Minibinder substitutions against a Caerostris darwini calponin homology protein

The target was leucine-rich repeat and calponin homology domain-containing protein 1 from Caerostris darwini, possibly a single domain of it, and the binder was a 67-residue minibinder. All structures and outcomes here were computed, and none was confirmed by experiment.

Target sequence: MRRELDKAREEQELISQLREILESRLKLKLPTDLESALNDGVFLCHLANNIRANSVTCIHVPSPTVPKLTVAKCRRNADNFLEACRRLGVPNDLLCSPQDILGEQGGLVRIAITVQELTTQCSKT

Starting binder: SALSREEKRRLVERLGERFYRLAERGPPPDSDEALMVLAIKFFEELSDEEIRRIEELIERYKRELGQ

In silico complex, binder last:
């Protein structure tokens, strides 16, 4: 029980840090459901472009009449974000998977690790 | 906020229509696009500051579209 409570606390801190990075860099207030906010890859691609301009050249975005992207477009956004992370120096063992972004559960901790490393690489240059 | 749910929805439609038309002409600034995506996906939770930013963006877009 104690080990599981410590793990849960550590994971919540990572998720809180992920929210802080996104909100401060994008100057937006994200909704409570962070998984829903990130699962089409759009804000992650914008984060990469904030860290280094033109890191993702094409971000597939929703419209008012089609407010939810197809799975294929969400996957392309996720893949483009991860490729930008690789180019910016995130080591492969700290990269989350496309499924971590696209899935409805369980990916935020790994996304947080990737984003923290991404911001760390930015500060070295 | 001062806007009803329906007023927010209409505001987002006005933004998205113009954003989409301009995006066909060339890539918008990342900050404009991020705000537009937030508005489309989460219009019910927009802050008063975000609503004001959206209104200013709509007016800029109207000038760029010649409206």
């Amino acid at each position: 029980m104690r080990r599981e409570l410590d793990k849960a606390r550590e994971e919540q801190e990572l998720i809180s840090q992920l929210r802080e990075i996104l909100e401060s860099r994008l100057k937006l207030k994200l909704p409570t459901d962070l998984e829903s906010a990130l699962n089409d890859g759009v804000f992650l691609c914008h984060l990469a472009n904030n860290i280094r301009a033109n890191s993702v050249t094409c971000i597939h975005v929703p419209s008012p009449t089609v407010p939810k992207l197809t799975v294929a477009k969400c996957r392309r956004n996720a893949d483009n974000f991860l490729e930008a992370c690789r180019r910016l120096g995130v080591p492969n063992d700290l990269l989350c998977s496309p499924q971590d972004i696209l899935g409805e559960q369980g990916g935020l901790v790994r996304i947080a690790i990737t984003v923290q490393e991404l911001t760390t690489q930015c500060s070295k240059t | 906020s001062a806007l009803s749910r329906e007023e927010k929805r209409r505001l987002v439609e006005r933004l998205g229509e113009r954003f989409y038309r301009l995006a066909e002409r060339g890539p918008p600034p990342d900050s404009d696009e991020a705000l537009m995506v937030l508005a489309i996906k989460f219009f019910e939770e927009l802050s008063d500051e975000e609503i004001r930013r959206i209104e200013e963006l709509i007016e800029r877009y109207k000038r760029e579209l010649g409206q």

The site on the target combined helical residues, including A37, V42, F43, H46 and N49, with loop residues around K27 to P31, D40 and V61 to P67. The binder initially met it mostly through helix 2. Each round altered the template, meaning the best design so far, and was compared with it.

Round 1. E13D and G16Y changed helix 1 residues that only grazed target P64, while L38R replaced a helix 2 leucine resting on target L28 and F43. The result was a large predicted loss. Y16 met target S63 and P64, and R38 kept L28 and hydrogen-bonded to the K29 backbone, but left F43. A charge may have suited that nonpolar patch poorly, though its effect was not isolated.

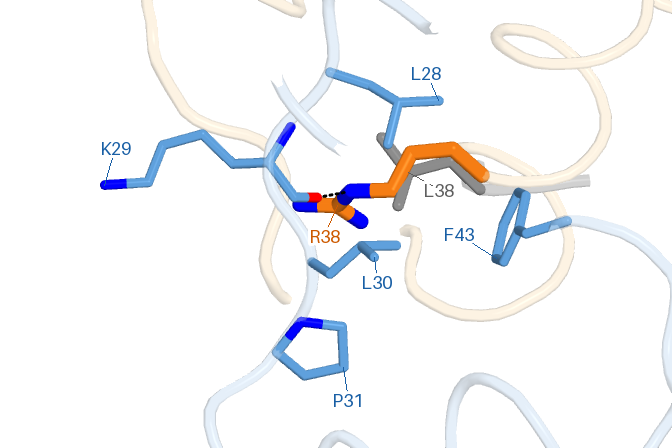
L38R with target L28, K29 and F43; in close-ups the old side chain is gray, the new one orange and the target's residues blue. Only one of the repeated predictions is pictured each time, with dashes for its possible hydrogen bonds; the discussion ignores those that don't recur across predictions.

Round 2. D30N and V37E altered helix 2, where D30 hydrogen-bonded to target H46 and N49, and V37 nestled among target V42, F43, V61 and P62. The variant ranked far lower, with no reliable placement on the target. Burying a carboxylate in valine's hydrophobic pocket was a plausible cause, and losing the charge at 30 may have added to it.

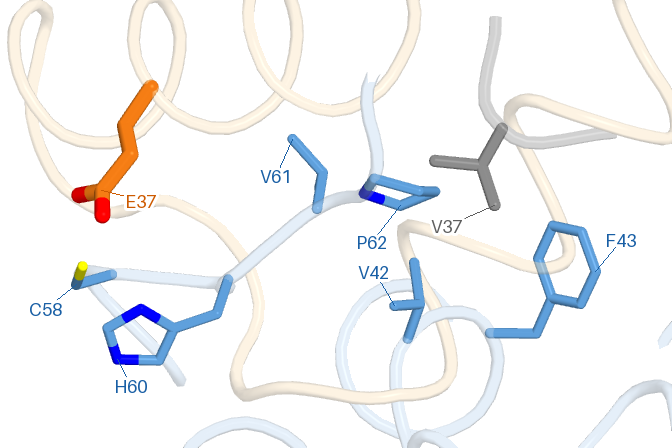
V37E laid onto the template's pose, with target V42, F43, V61 and P62.

Round 3. E13G, L35E, M36K and L38R replaced residues that brushed target P64, L28 and P62, respectively, and the leucine on target L28 and F43. Binding was predicted to weaken sharply, and the complex was too uncertain to interpret. Three nonpolar helix 2 residues had become charged, which could have disturbed both fold and interface.

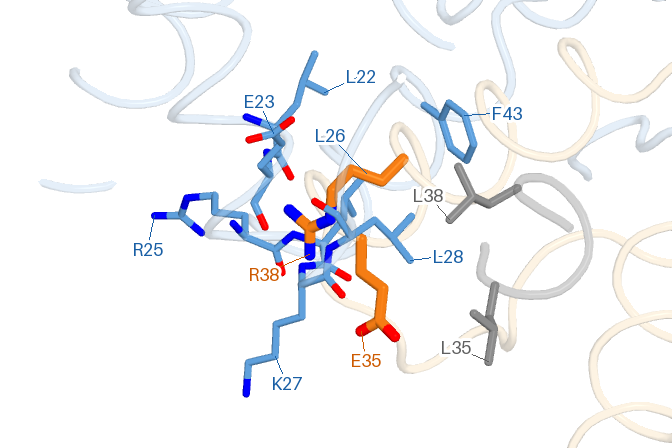
L38R and L35E laid onto the template's pose, with target L26, L28 and F43.

Round 4. A34V, L35P, I40E and K41E all fell in helix 2. A34 had touched target H46, L35 had grazed L28, I40 had lain along P62, S63, P64 and P67, and K41 had formed a salt bridge with D40. This design ranked far lower and had no dependable pose. Proline could have broken the helix, and the new glutamates may have repelled target D40.

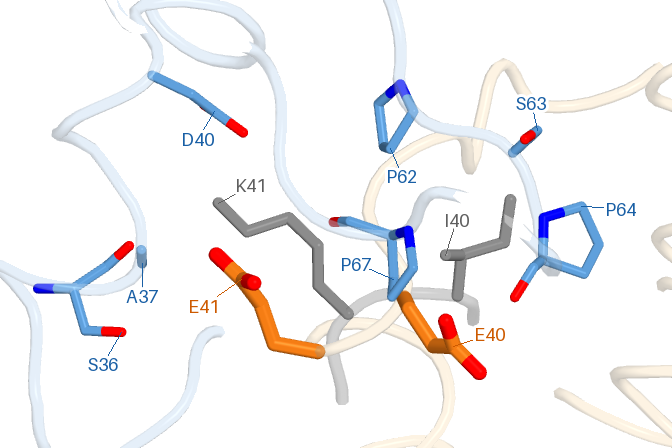
K41E and I40E laid onto the template's pose, with target D40, P62 and P64.

Round 5. G16W and M36I changed residues at the fringes of target P64 and P62. They came with D30H, at the link to target H46 and N49, and F42I, in a loop covering target P31 and A37. A much weaker binder was expected. With no credible pose, the loss of the acid or the aromatic ring could only be suspected.

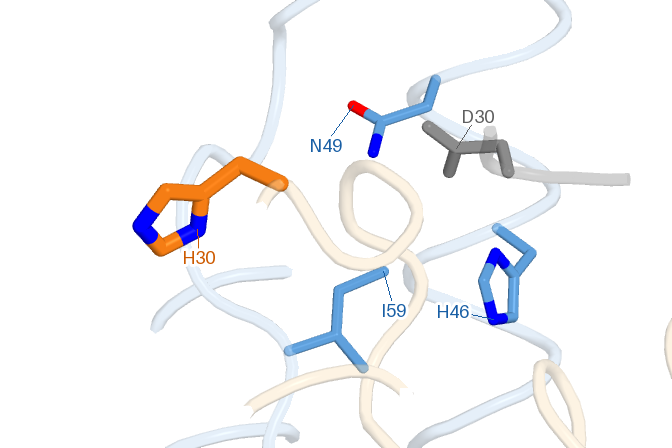
D30H laid onto the template's pose, with target H46, N49 and I59.

Round 6. V37Q and I40S replaced the valine beside target V42 and F43 and the isoleucine along the proline-rich loop, both of which touched target P62. The predicted loss was large, and the binder's position was unresolved. Polar side chains probably could not replace the hydrophobic packing there.

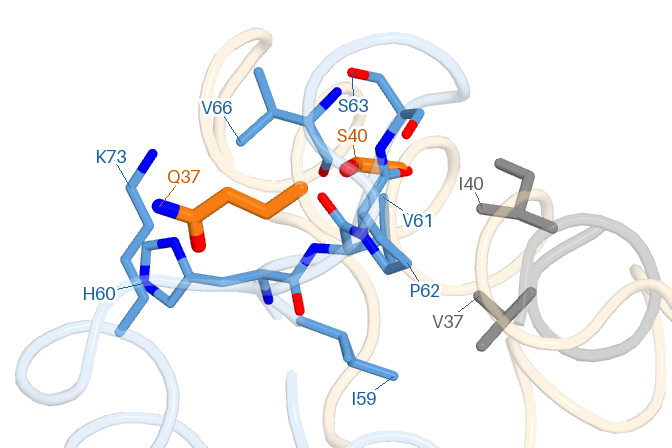
V37Q and I40S laid onto the template's pose, with target V61, P62 and S63.

Round 7. E13L, E33Q and V37L changed a slight contact with target P64, a glutamate against target H46 and V61, and the pocket valine. The variant ranked far below the template, without a trustworthy pose. Leucine preserved hydrophobicity, so the pocket may also have been selective for size or shape, although the other substitutions could have been responsible.

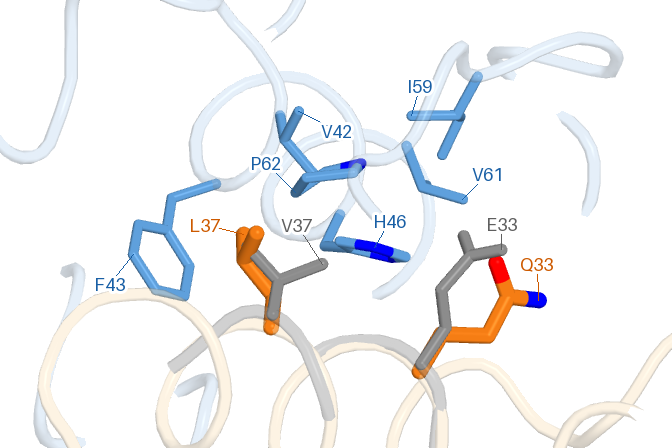
V37L and E33Q with target V42, F43, H46 and V61.

Round 8. D30E lengthened the acid bonded to target H46 and N49, and F43P changed a binder loop residue with no stable target contact. The pair gave a predicted gain and became the template. E30 still hydrogen-bonded to H46 and touched N49, though the bond to N49 was gone, and P43 stayed off the target. Longer reach or a stiffer loop might have helped, but the contacts did not explain the gain.

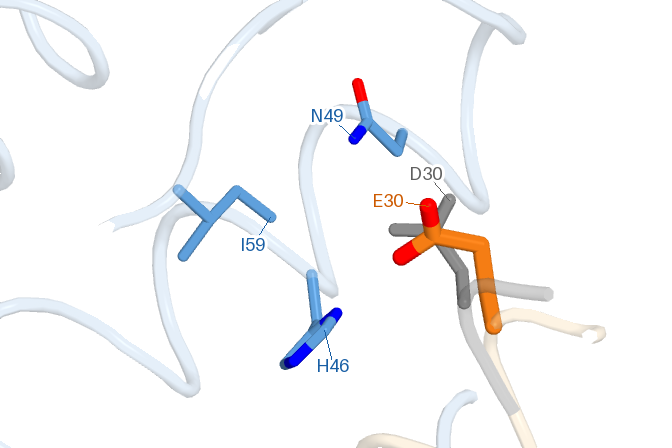
D30E with target H46, N49 and I59.

Round 9. E17R changed a helix 1 residue clear of the target, E33A shortened one against target H46, and K41R replaced the lysine bonded to target D40 and the A37 backbone. Binding was predicted to strengthen, and all three were carried forward. R41 kept those bonds and added the target S36 backbone, while R17 made no lasting contact and A33 only brushed H46. Binder E30 also reached target N50, and binder E50 settled against L28 and K29. Arginine's broader hydrogen-bonding group was a plausible contributor.

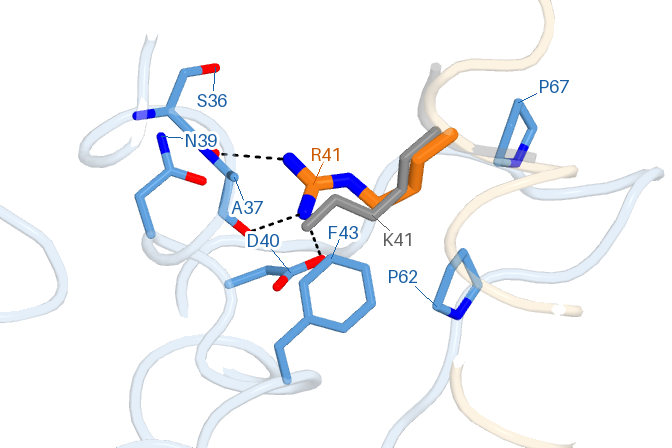
K41R with target S36, A37 and D40.

Round 10. L38M, R41E and E45P replaced the leucine on target L28 and F43, the arginine paired with target D40, and a loop residue against target P31. The design ranked far lower and could not be placed reliably. As in round 4, an acid at 41 would have exchanged attraction to D40 for likely repulsion.

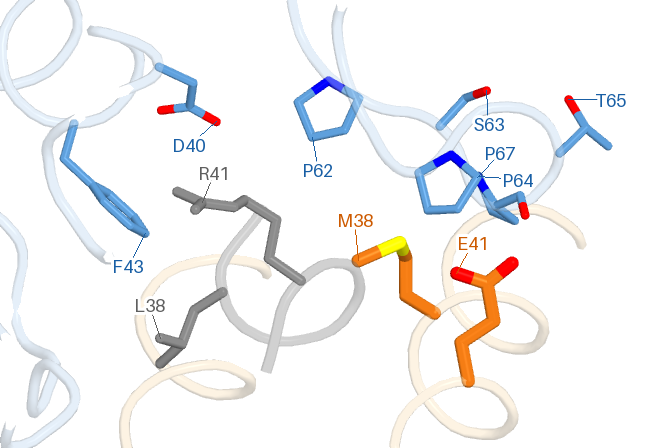
R41E and L38M laid onto the template's pose, with target D40, F43 and P62.

Round 11. Y20W enlarged a helix 1 residue on target P64, E30K reversed the charge beside target H46, and R41L replaced the partner of target D40. A large predicted loss followed, with no convincing pose. Removing the existing polar links at both 30 and 41 was a likely reason.

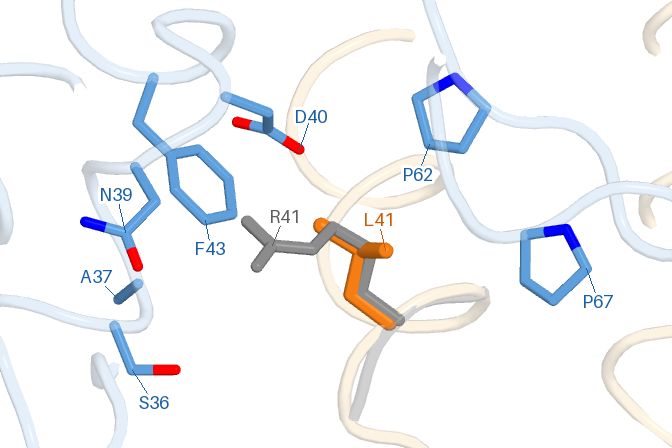
R41L with target S36, A37 and D40.

Round 12. S31M and A33L enlarged residues by target L26 and K27 and by H46, respectively. R41L replaced the arginine at target D40, and F42V the ring on target P31 and A37. This was expected to be a much weaker binder. M31 kept its neighbors and L33 packed against H46 and V61, but L41 touched only A37, V42 only P31, and binder A34 lost target L26 and F43. The added packing apparently could not offset these losses, which included the salt bridge.

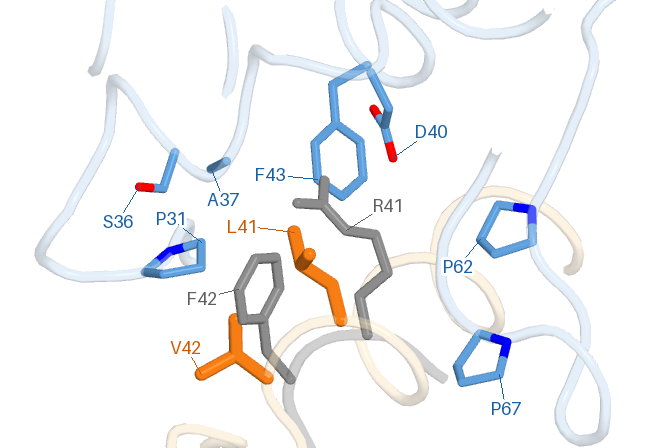
R41L and F42V with target P31, A37 and D40.

Round 13. A33G, A34F and F42L changed an alanine grazing target H46, another tucked against target L26, F43 and H46, and the loop phenylalanine on P31 and A37. The variant ranked far lower, and its pose was uncertain. A ring at 34 may have been too bulky, and glycine may have loosened the helix.

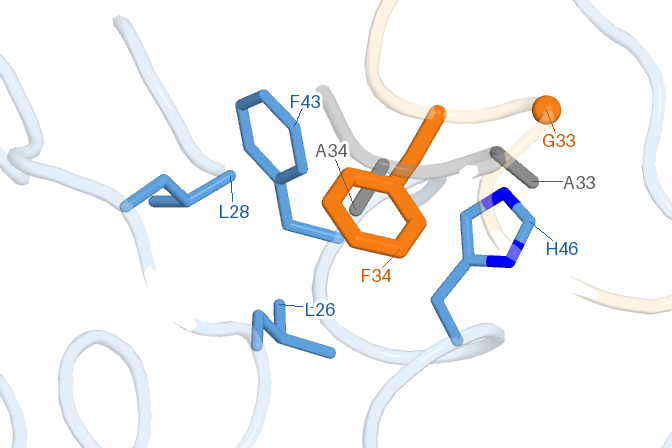
A34F and A33G with target L26, F43 and H46.

Round 14. R18E in helix 1 and L46I in a loop changed binder residues without persistent target contacts. The ranking was essentially unchanged, so the template stayed. Neither new residue engaged the target. Binder E13 gained target P64 and Y20 gained V61 and the P62 backbone, while E50 lost its packing on L28 and K29, shifts that may have balanced out.

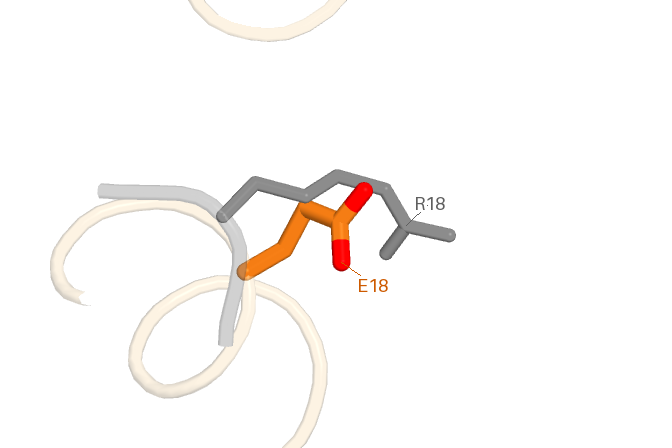
R18E with the template laid onto the new pose and no target residue close enough to draw.

Round 15. E30K, S31W and A33S changed helix 2 residues facing target H46, N49 and N50, then L26 and K27, then H46, respectively. E50Q changed a helix 3 residue on target L28 and K29. Predicted binding weakened greatly. S33 hydrogen-bonded to H46, but K30 merely brushed target N54, W31 had no settled contact, and Q50 scarcely reached K29. Binder A34 and L38 also lost target L26 and L28, respectively, suggesting that this side of the interface had loosened.

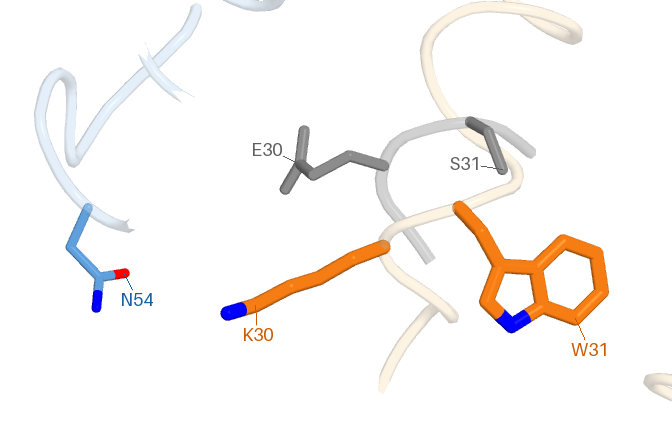
E30K and S31W with target N54, the template laid onto the new pose.

Round 16. Y20M, E30S and F42M replaced the tyrosine on target P64, the acid at H46, and the phenylalanine on P31 and A37. The design ranked lower and was set aside. M20 left the target, S30 hydrogen-bonded to target N50 instead of H46, and M42 kept the old contacts. Losing the tyrosine's packing or the H46 bond could have accounted for the drop.

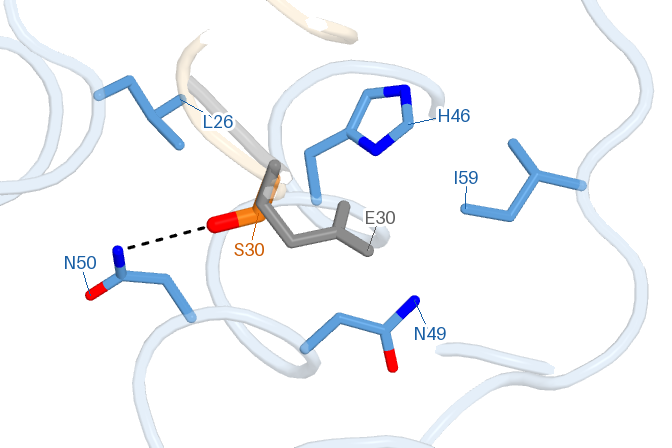
E30S with target H46, N49 and N50.

Round 17. R18E and L46I were combined with the loop substitutions G26A and P29A, all at binder positions lacking stable target contacts. The result ranked higher and became the template. The new residues stayed off the target, but binder E13 gained target P64 and T65, R17 gained P64, and E50 lost L28 and K29. Since R18E and L46I alone had been neutral, the alanines probably mattered, perhaps by reshaping the loop before helix 2.

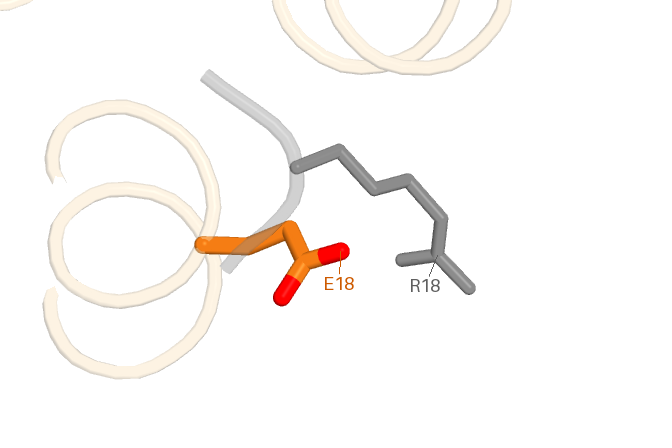
R18E, with no target residue close enough to draw.

Round 18. R17V and Y20A shortened helix 1 residues on target P64, with Y20 also touching V61 and the P62 backbone. V37K replaced the pocket valine, and F42E the ring on target P31 and A37. The predicted loss was large, and the binder adopted a different pose. V17 only skimmed target S63 to T65, A20 retained just V61, and K37 and E42 had no steady partners. Charges on the hydrophobic face probably contributed to the displacement.

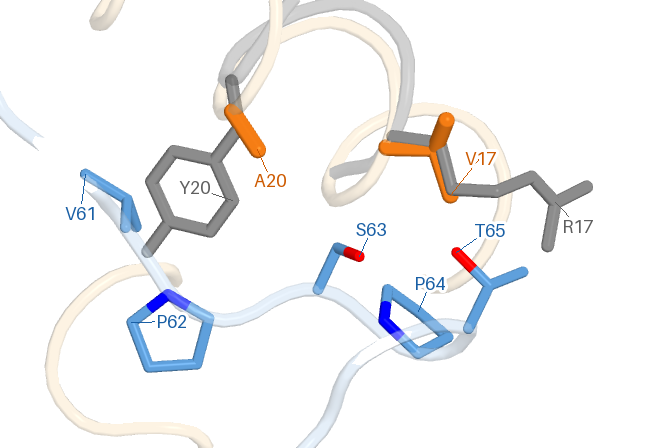
Y20A and R17V with target V61 to T65, the template laid onto the new pose.

The best design came from round 17 and carried E17R, R18E, G26A, P29A, D30E, E33A, K41R, F43P and L46I. It ranked far above the start, with a confidently predicted interface.

Final binder: SALSREEKRRLVERLGREFYRLAERAPPAESDAALMVLAIRFPEEISDEEIRRIEELIERYKRELGQ

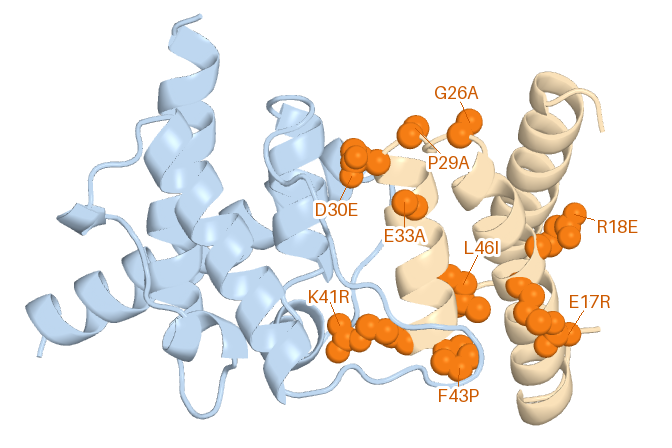
The final complex, with the target pale blue, the binder pale orange and side chains that differ from the start as orange spheres.

The predictions favored a hydrophobic center on helix 2: a small A34 against target L26, F43 and H46, V37 among V42, F43, V61 and P62, L38 on L28 and F43, and I40 along the proline-rich loop. Around it, they favored an acid at binder position 30 for target H46 and a base at 41 for D40 and the nearby backbone, with glutamate and arginine in the best design. Aromatic binder residues covered the edges, Y20 on target V61 and P64, and F42 on P31 and A37.

Every round changed several residues, so these preferences remained inferences. The predictions argued against polar or charged residues in the hydrophobic center, added bulk at 34 or 37, and removing or reversing the charges at 30 and 41. They favored keeping that face intact while refining its polar links and the loops that support it.